Side-chain swaps in a minibinder against a DUF6455 family protein

The target is a DUF6455 family protein from Rhodobacterales.

Target sequence: MSSNILHLGDPVTHFWMTRAVARIMGVNLSDAMAEGALSAKAYSDMVTTCRKCPLVAECQHWLATEAVPQNAAFEGCPNRCTLERLQ

Starting binder sequence: NNLSKDERIEIRDLFLSVYVEMKRLGGPDGTTITVTVEFKSGREFVLHIFFDDGDVYMLLYDEDDEMVAFLMSDGSVYIFDAELDDFVRVN

Modelled complex:
Amino acid sequence: MSSNILHLGDPVTHFWMTRAVARIMGVNLSDAMAEGALSAKAYSDMVTTCRKCPLVAECQHWLATEAVPQNAAFEGCPNRCTLERLQ
Amino acid sequence: NNLSKDERIEIRDLFLSVYVEMKRLGGPDGTTITVTVEFKSGREFVLHIFFDDGDVYMLLYDEDDEMVAFLMSDGSVYIFDAELDDFVRVN
Repeated sequence: MSSNILHLGDPVTHFWMTRAVARIMGVNLSDAMAEGALSAKAYSDMVTTCRKCPLVAECQHWLATEAVPQNAAFEGCPNRCTLERLQ
Repeated sequence: NNLSKDERIEIRDLFLSVYVEMKRLGGPDGTTITVTVEFKSGREFVLHIFFDDGDVYMLLYDEDDEMVAFLMSDGSVYIFDAELDDFVRVN
């Protein structure tokens, strides 16, 4: 059921999804921050970007797929470029 | 998302105390807790706590639905600093 009002996706759901997509792509966001490869602002921005994504169901299906290739990217992920840079 | 000095202290103290309790209690992965917190300034913030992969995470959003603080699984706390336009680790 689509919403009749504009709002961003749930913060906790998308915080988890952002981290989960990164894990599949071989990226640990906490390590990237500790190493200085990802700023705290950029990390926060990634969560907000994920909350704006219209492809939640597609992303969740992708995350549940056991046969995802090693270091594969979710094609429609709005954080894809950032995550690929961190690979 | 401009935070006063007193609000920043309140956030840090809130995060550290809640983190200690959540680490002691633990919870099943996927468990979430959401609480509205009123600060001394009268501003309301929404605190999200969740457990993932055996770790605790915390997020704080202001009244404009903007993230103003977060806690990483190692217990580090980051609070937004408008002058730097970045989050600053405070512990």

All structures and binding outcomes here were computed, not measured.

Variant 1. For the binder swap I79V, the predicted affinity was about unchanged. Neither isoleucine nor the smaller valine kept a steady contact with the target from this spot on strand 5, so the missing methyl group probably mattered little. The starting binder remained the working design.

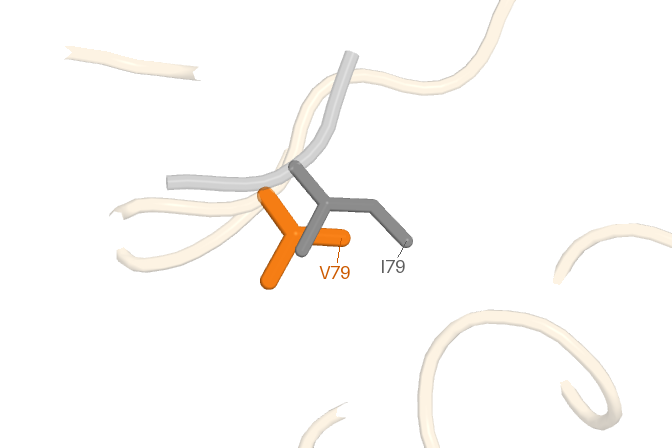
The I79V site, with no target residue near enough to draw; close-ups show the old side chain in gray, the new one in orange and target residues in blue. The close-ups each come from a single predicted structure, whose polar contacts are dashed; the description keeps to bonds found in a majority of the models.

Variant 2. With D86H introduced, predicted affinity fell sharply. D86, on strand 6, had hydrogen-bonded to the backbone of target K41, a role that suits a small carboxylate. With histidine, the binder could not be placed confidently on the target, so the new contacts and the cause of the drop were uncertain. D86 stayed.

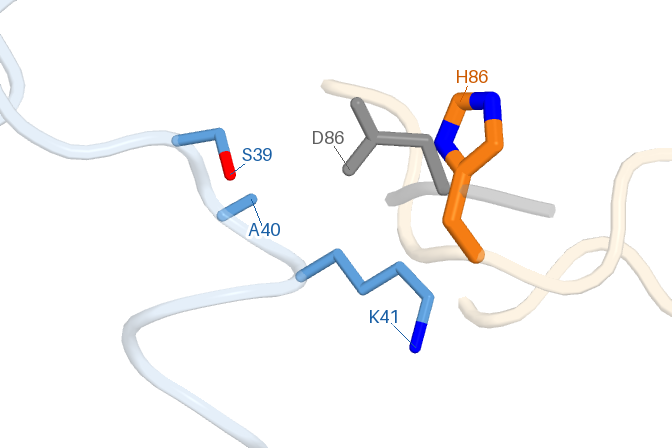
D86H beside target S39, A40 and K41.

Variant 3. Once D52E was introduced, the modelled binding was neither clearly tighter nor weaker. D52, on strand 2, had packed against and hydrogen-bonded to target W16 and formed a salt bridge with target R23. The longer glutamate gave up W16 but paired with both R19 and R23, apparently an even trade. The swap was not kept.

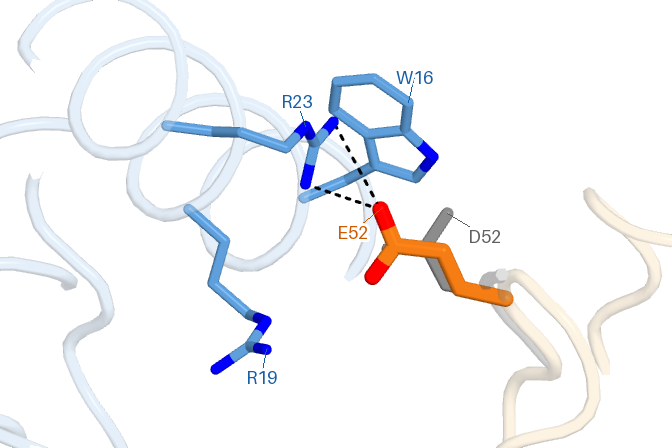
D52E with target W16, R19 and R23.

Variant 4. F70D weakened the predicted interaction. F70, on strand 4, had rested on target M33, A40 and Y43, whereas aspartate only hydrogen-bonded to target S44. Binder M67, M72 and Y78 also lost some packing, although binder T32 gained a hydrogen bond to target W16. The new polar contacts probably could not make up for removing a ring from a largely nonpolar patch, and F70 was retained.

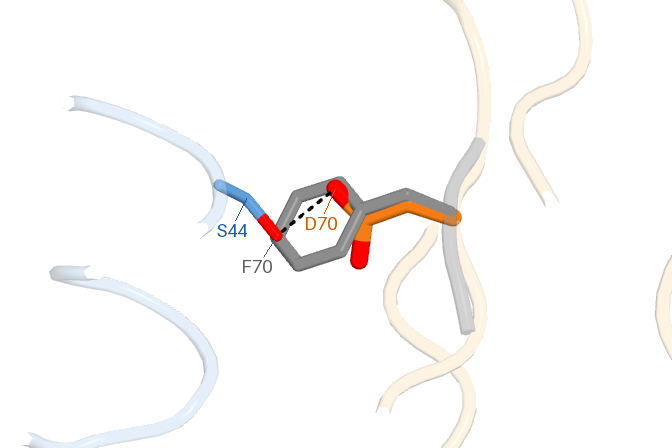
F70D near target S44, with the old binder laid onto the new pose.

Variant 5. T32S came out far ahead of the working design in the prediction. T32, on strand 1, had packed against target V12, while serine only grazed V12 and W16. Elsewhere, binder S73 gained a hydrogen bond to target S30 and binder F80 left target K41. Removing a methyl group may have let the sheet settle differently, but the contacts do not fully explain so large a gain. T32S entered the working design.

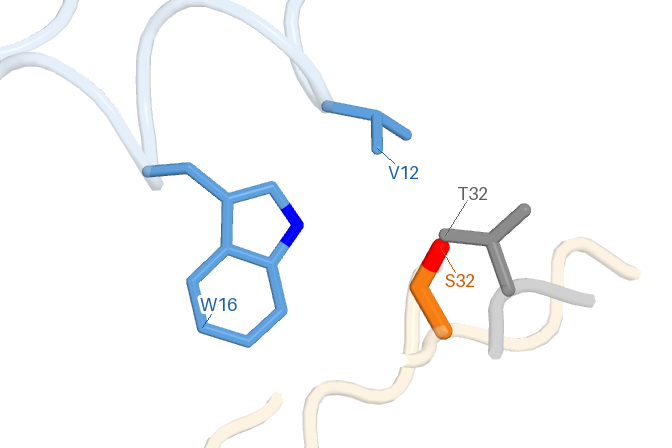
T32S next to target V12 and W16.

Variant 6. For D64E, the predicted affinity was down. The loop residue D64 had just brushed target S3, and glutamate found no lasting partner. The hydrogen bond from binder S73 to target S30 also disappeared, so the cost may have been indirect. D64 was kept.

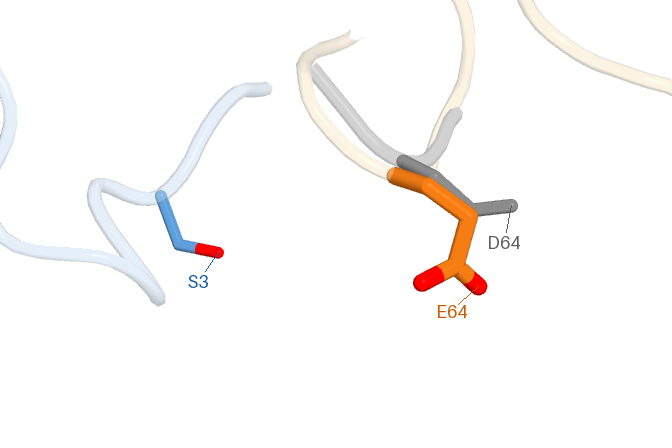
D64E near target S3.

Variant 7. With Y57F introduced, the computed affinity rose. Y57, on strand 3, had packed against target F15 and R19 and hydrogen-bonded to R19. Phenylalanine preserved the packing without that bond. A partly buried hydroxyl must repay the cost of leaving water, and this one perhaps did not. Y57F joined T32S in the working design.

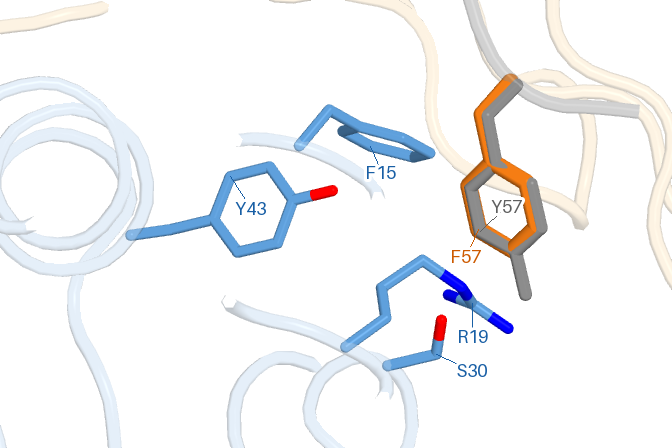
Y57F among target F15, R19, S30 and Y43.

Variant 8. Once F51Y was in place, the binder was predicted to hold about as tightly as before. Both rings at this strand 2 position made only glancing contact with target W16, and binder H48 picked up packing on target P11. The added hydroxyl seemed tolerated but offered no clear benefit, so F51 stayed.

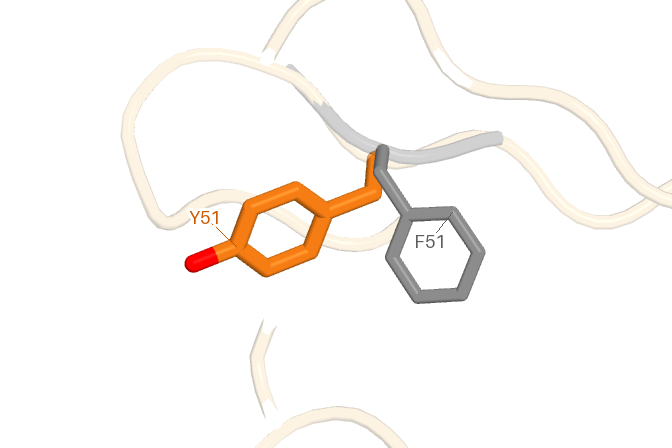
The F51Y site, with no target residue close enough to draw.

Variant 9. The swap S73E loosened the modelled interaction. In the working design, this loop serine now only skimmed target S30. Glutamate hydrogen-bonded to S30 and formed a salt bridge with target R19, and binder H48, L59 and F80 gained packing. However, binder D52, which by this stage paired with R19, lost that bridge. The two acids may have competed for one arginine, and the swap was dropped.

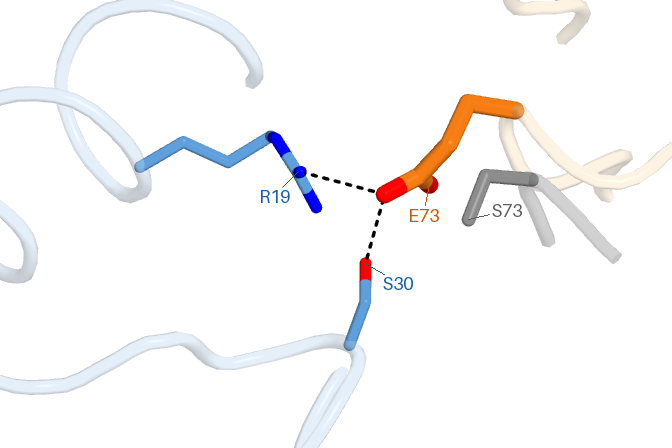
S73E with target R19 and S30.

Variant 10. Y61L was predicted to finish far behind the working design. Tyrosine and leucine both packed on target P11 from strand 3, and binder D65 even gained a backbone hydrogen bond to target R51. These contacts do not account for the loss, although a flat aromatic face often fits against proline better than a branched side chain does. Y61 remained.

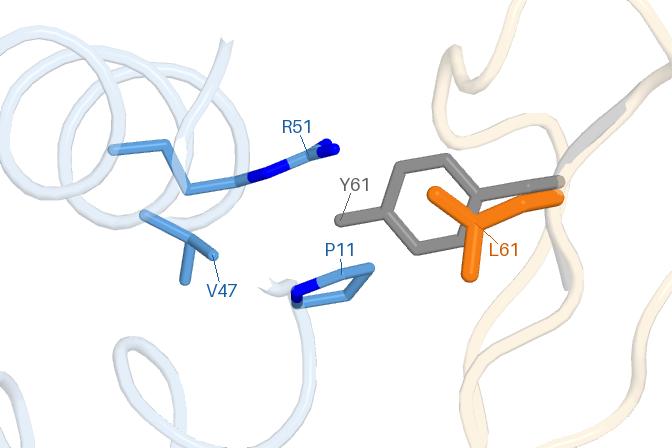
Y61L with target P11, V47 and R51.

Variant 11. For D52Y, the predicted affinity was far lower. Tyrosine still packed on target W16 but could not replace the aspartate's salt bridge to target R19, and extra packing by binder H48, L59 and F80 did not compensate. Since glutamate had been tolerated earlier, this position probably needs a negative charge facing the target's arginines. D52 was retained.

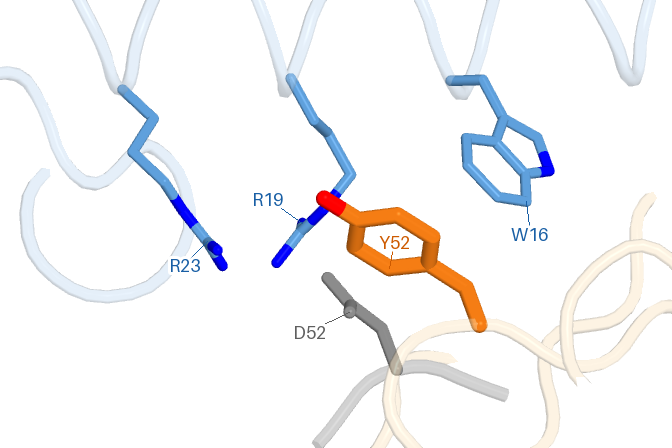
D52Y facing target W16, R19 and R23.

Variant 12. With F51M introduced, modelled affinity dropped steeply. The faint contact between F51 and target W16 vanished, and neighbouring binder D52 stopped packing on W16, while binder H48 gained target P11. Given that tyrosine was tolerated, a ring here may support the binder's own structure and hold D52 in place. The working design kept F51.

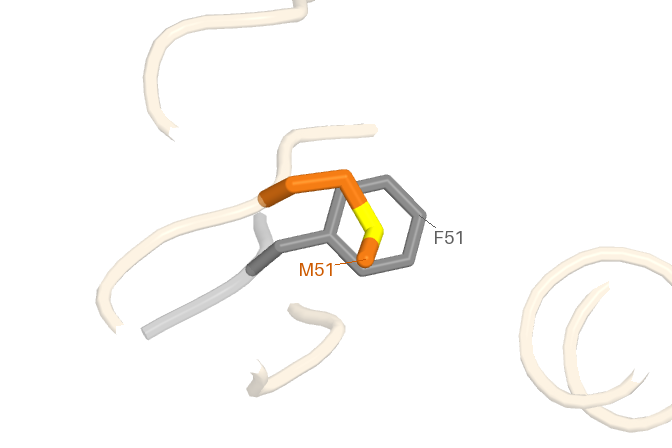
The F51M site, with no target residue within drawing range.

Variant 13. Once D85E was made, the design became a weaker binder in the prediction. Both acids, on strand 6, lay only at the fringe of target K41, and no other contact changed. The charge was the same, which pointed to the extra length, though the contacts gave no explanation. The swap was set aside.

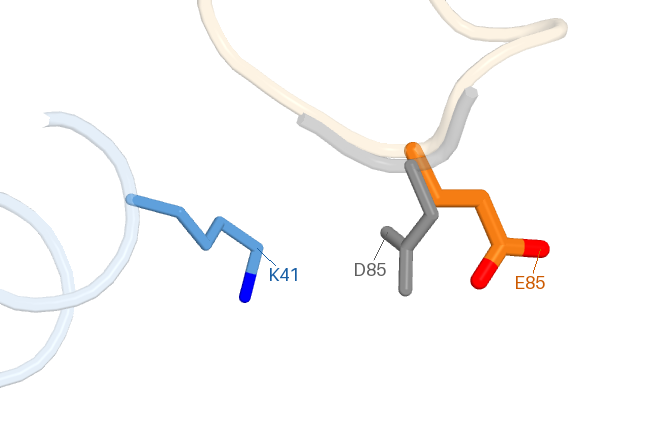
D85E near target K41.

Variant 14. M72L greatly weakened the computed interaction. From strand 4, M72 had reached target S30, M33 and Y43, whereas leucine reached only M33. Binder F70 also lost target Y43, and gains at binder H48, D52 and L59 did not offset this. The long, flexible methionine probably fitted a space that branched leucine could not, so it stayed.

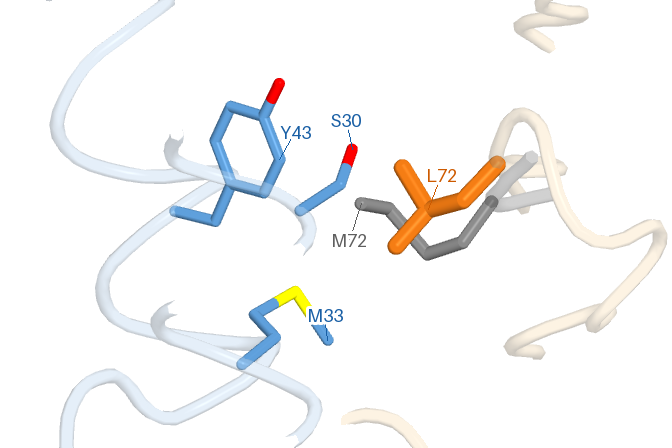
M72L against target S30, M33 and Y43.

Variant 15. H48W ranked far below the working design in predicted binding. H48, on strand 2, had packed on target V12, and tryptophan touched both V12 and P11. The broader contact does not explain the loss, but the larger ring may have crowded this part of the interface. H48 was kept.

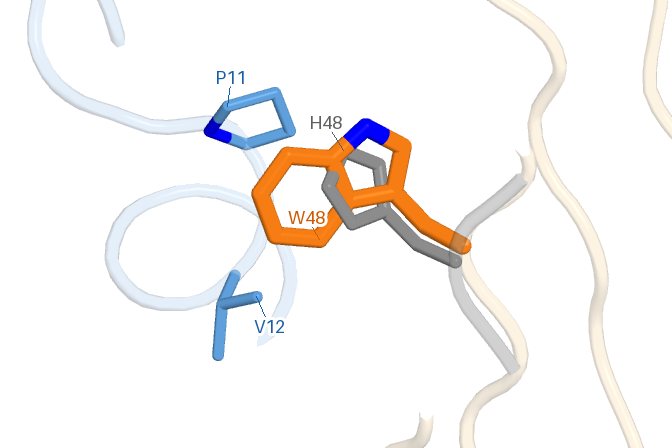
H48W beside target P11 and V12.

Variant 16. For D85R, the predicted affinity was sharply down. Arginine, like aspartate, scarcely met target K41. Binder D52 lost its packing on target W16, while binder H48 and L59 gained target P11. A long side chain may be unwelcome here, as glutamate had suggested, and a positive charge near a lysine could have added to the cost. D85 remained.

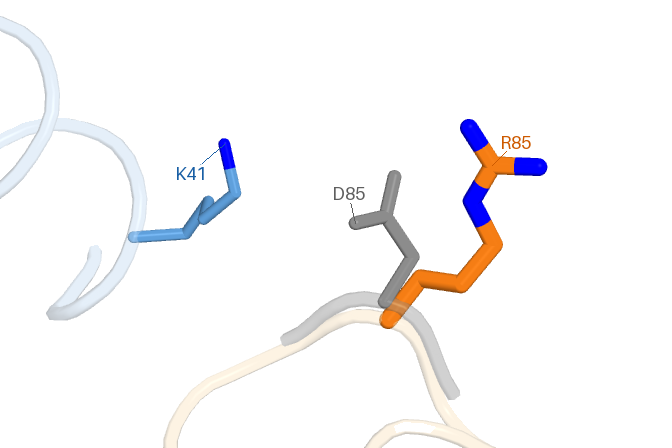
D85R near target K41.

Variant 17. With D85N introduced, the computed affinity held about steady. Asparagine kept the same marginal contact with target K41. It is neutral and close to aspartate in size, so the three swaps together suggested that a short side chain mattered more here than a negative charge. The working design was left as it was.

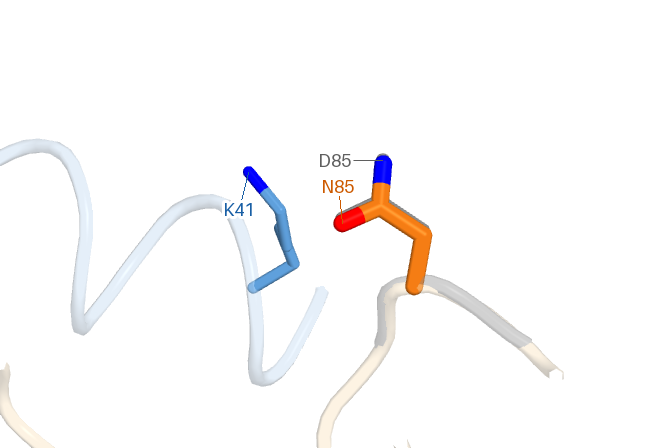
D85N near target K41.

Variant 18. Once F70W was introduced, the binder was predicted to be much weaker. Tryptophan kept the contacts with target M33, A40 and Y43 and added F15, and binder F80 regained target K41. However, binder D52 lost its packing on target W16 and binder M67 lost target V47. The larger ring may have pushed other parts of the sheet away. With aspartate also unfavorable, F70 stayed.

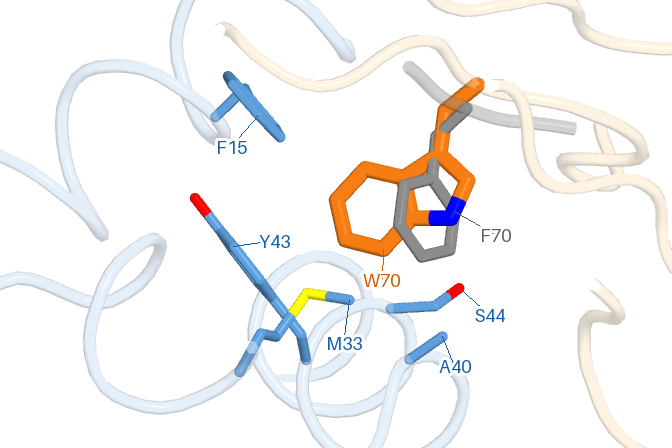
F70W among target F15, M33, A40, Y43 and S44.

The best design overall carried T32S/Y57F. It was predicted to bind far better than the starting binder, with a confidently modelled interface.

Final binder sequence: NNLSKDERIEIRDLFLSVYVEMKRLGGPDGTSITVTVEFKSGREFVLHIFFDDGDVFMLLYDEDDEMVAFLMSDGSVYIFDAELDDFVRVN

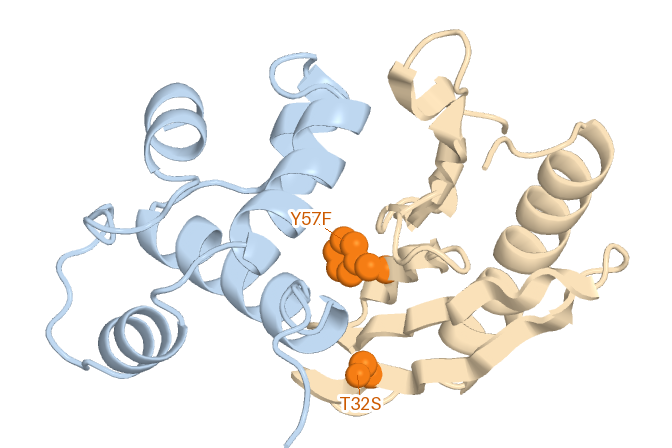
The whole final complex, with the target in pale blue, the binder in pale orange and the side chains that differ from the start as orange spheres.

The predictions favor a binder that lays a sheet of well-fitted, mostly nonpolar side chains across the target's helices. Binder H48, F50, F57, L59 and Y61 cover the target surface formed by P11, V12, F15, W16 and R19. The preferred choices there were a modest ring at 48, phenylalanine over tyrosine at 57, an aromatic ring at 61 and serine nearby at 32. Binder M67, F70, M72, Y78 and F87 cover target S30, M33, A40, K41, Y43, S44 and V47, with phenylalanine favored at 70 and flexible methionine at 72. Positions 50, 59, 67, 78 and 87 were never varied, so only their contacts support them.

Around this packing, the predictions favor an acid at binder 52 for target R19, and the model also pairs the untested binder D65 with target R51. They favor keeping aspartate at binder 64 and 86, an aromatic ring at 51 and a short side chain at 85. They disfavor tryptophan at 48 or 70, a charge at 70 and a second acid at 73 competing for target R19. Several variants added contacts and still lost predicted affinity, so fit appears to matter more on this target than added bulk.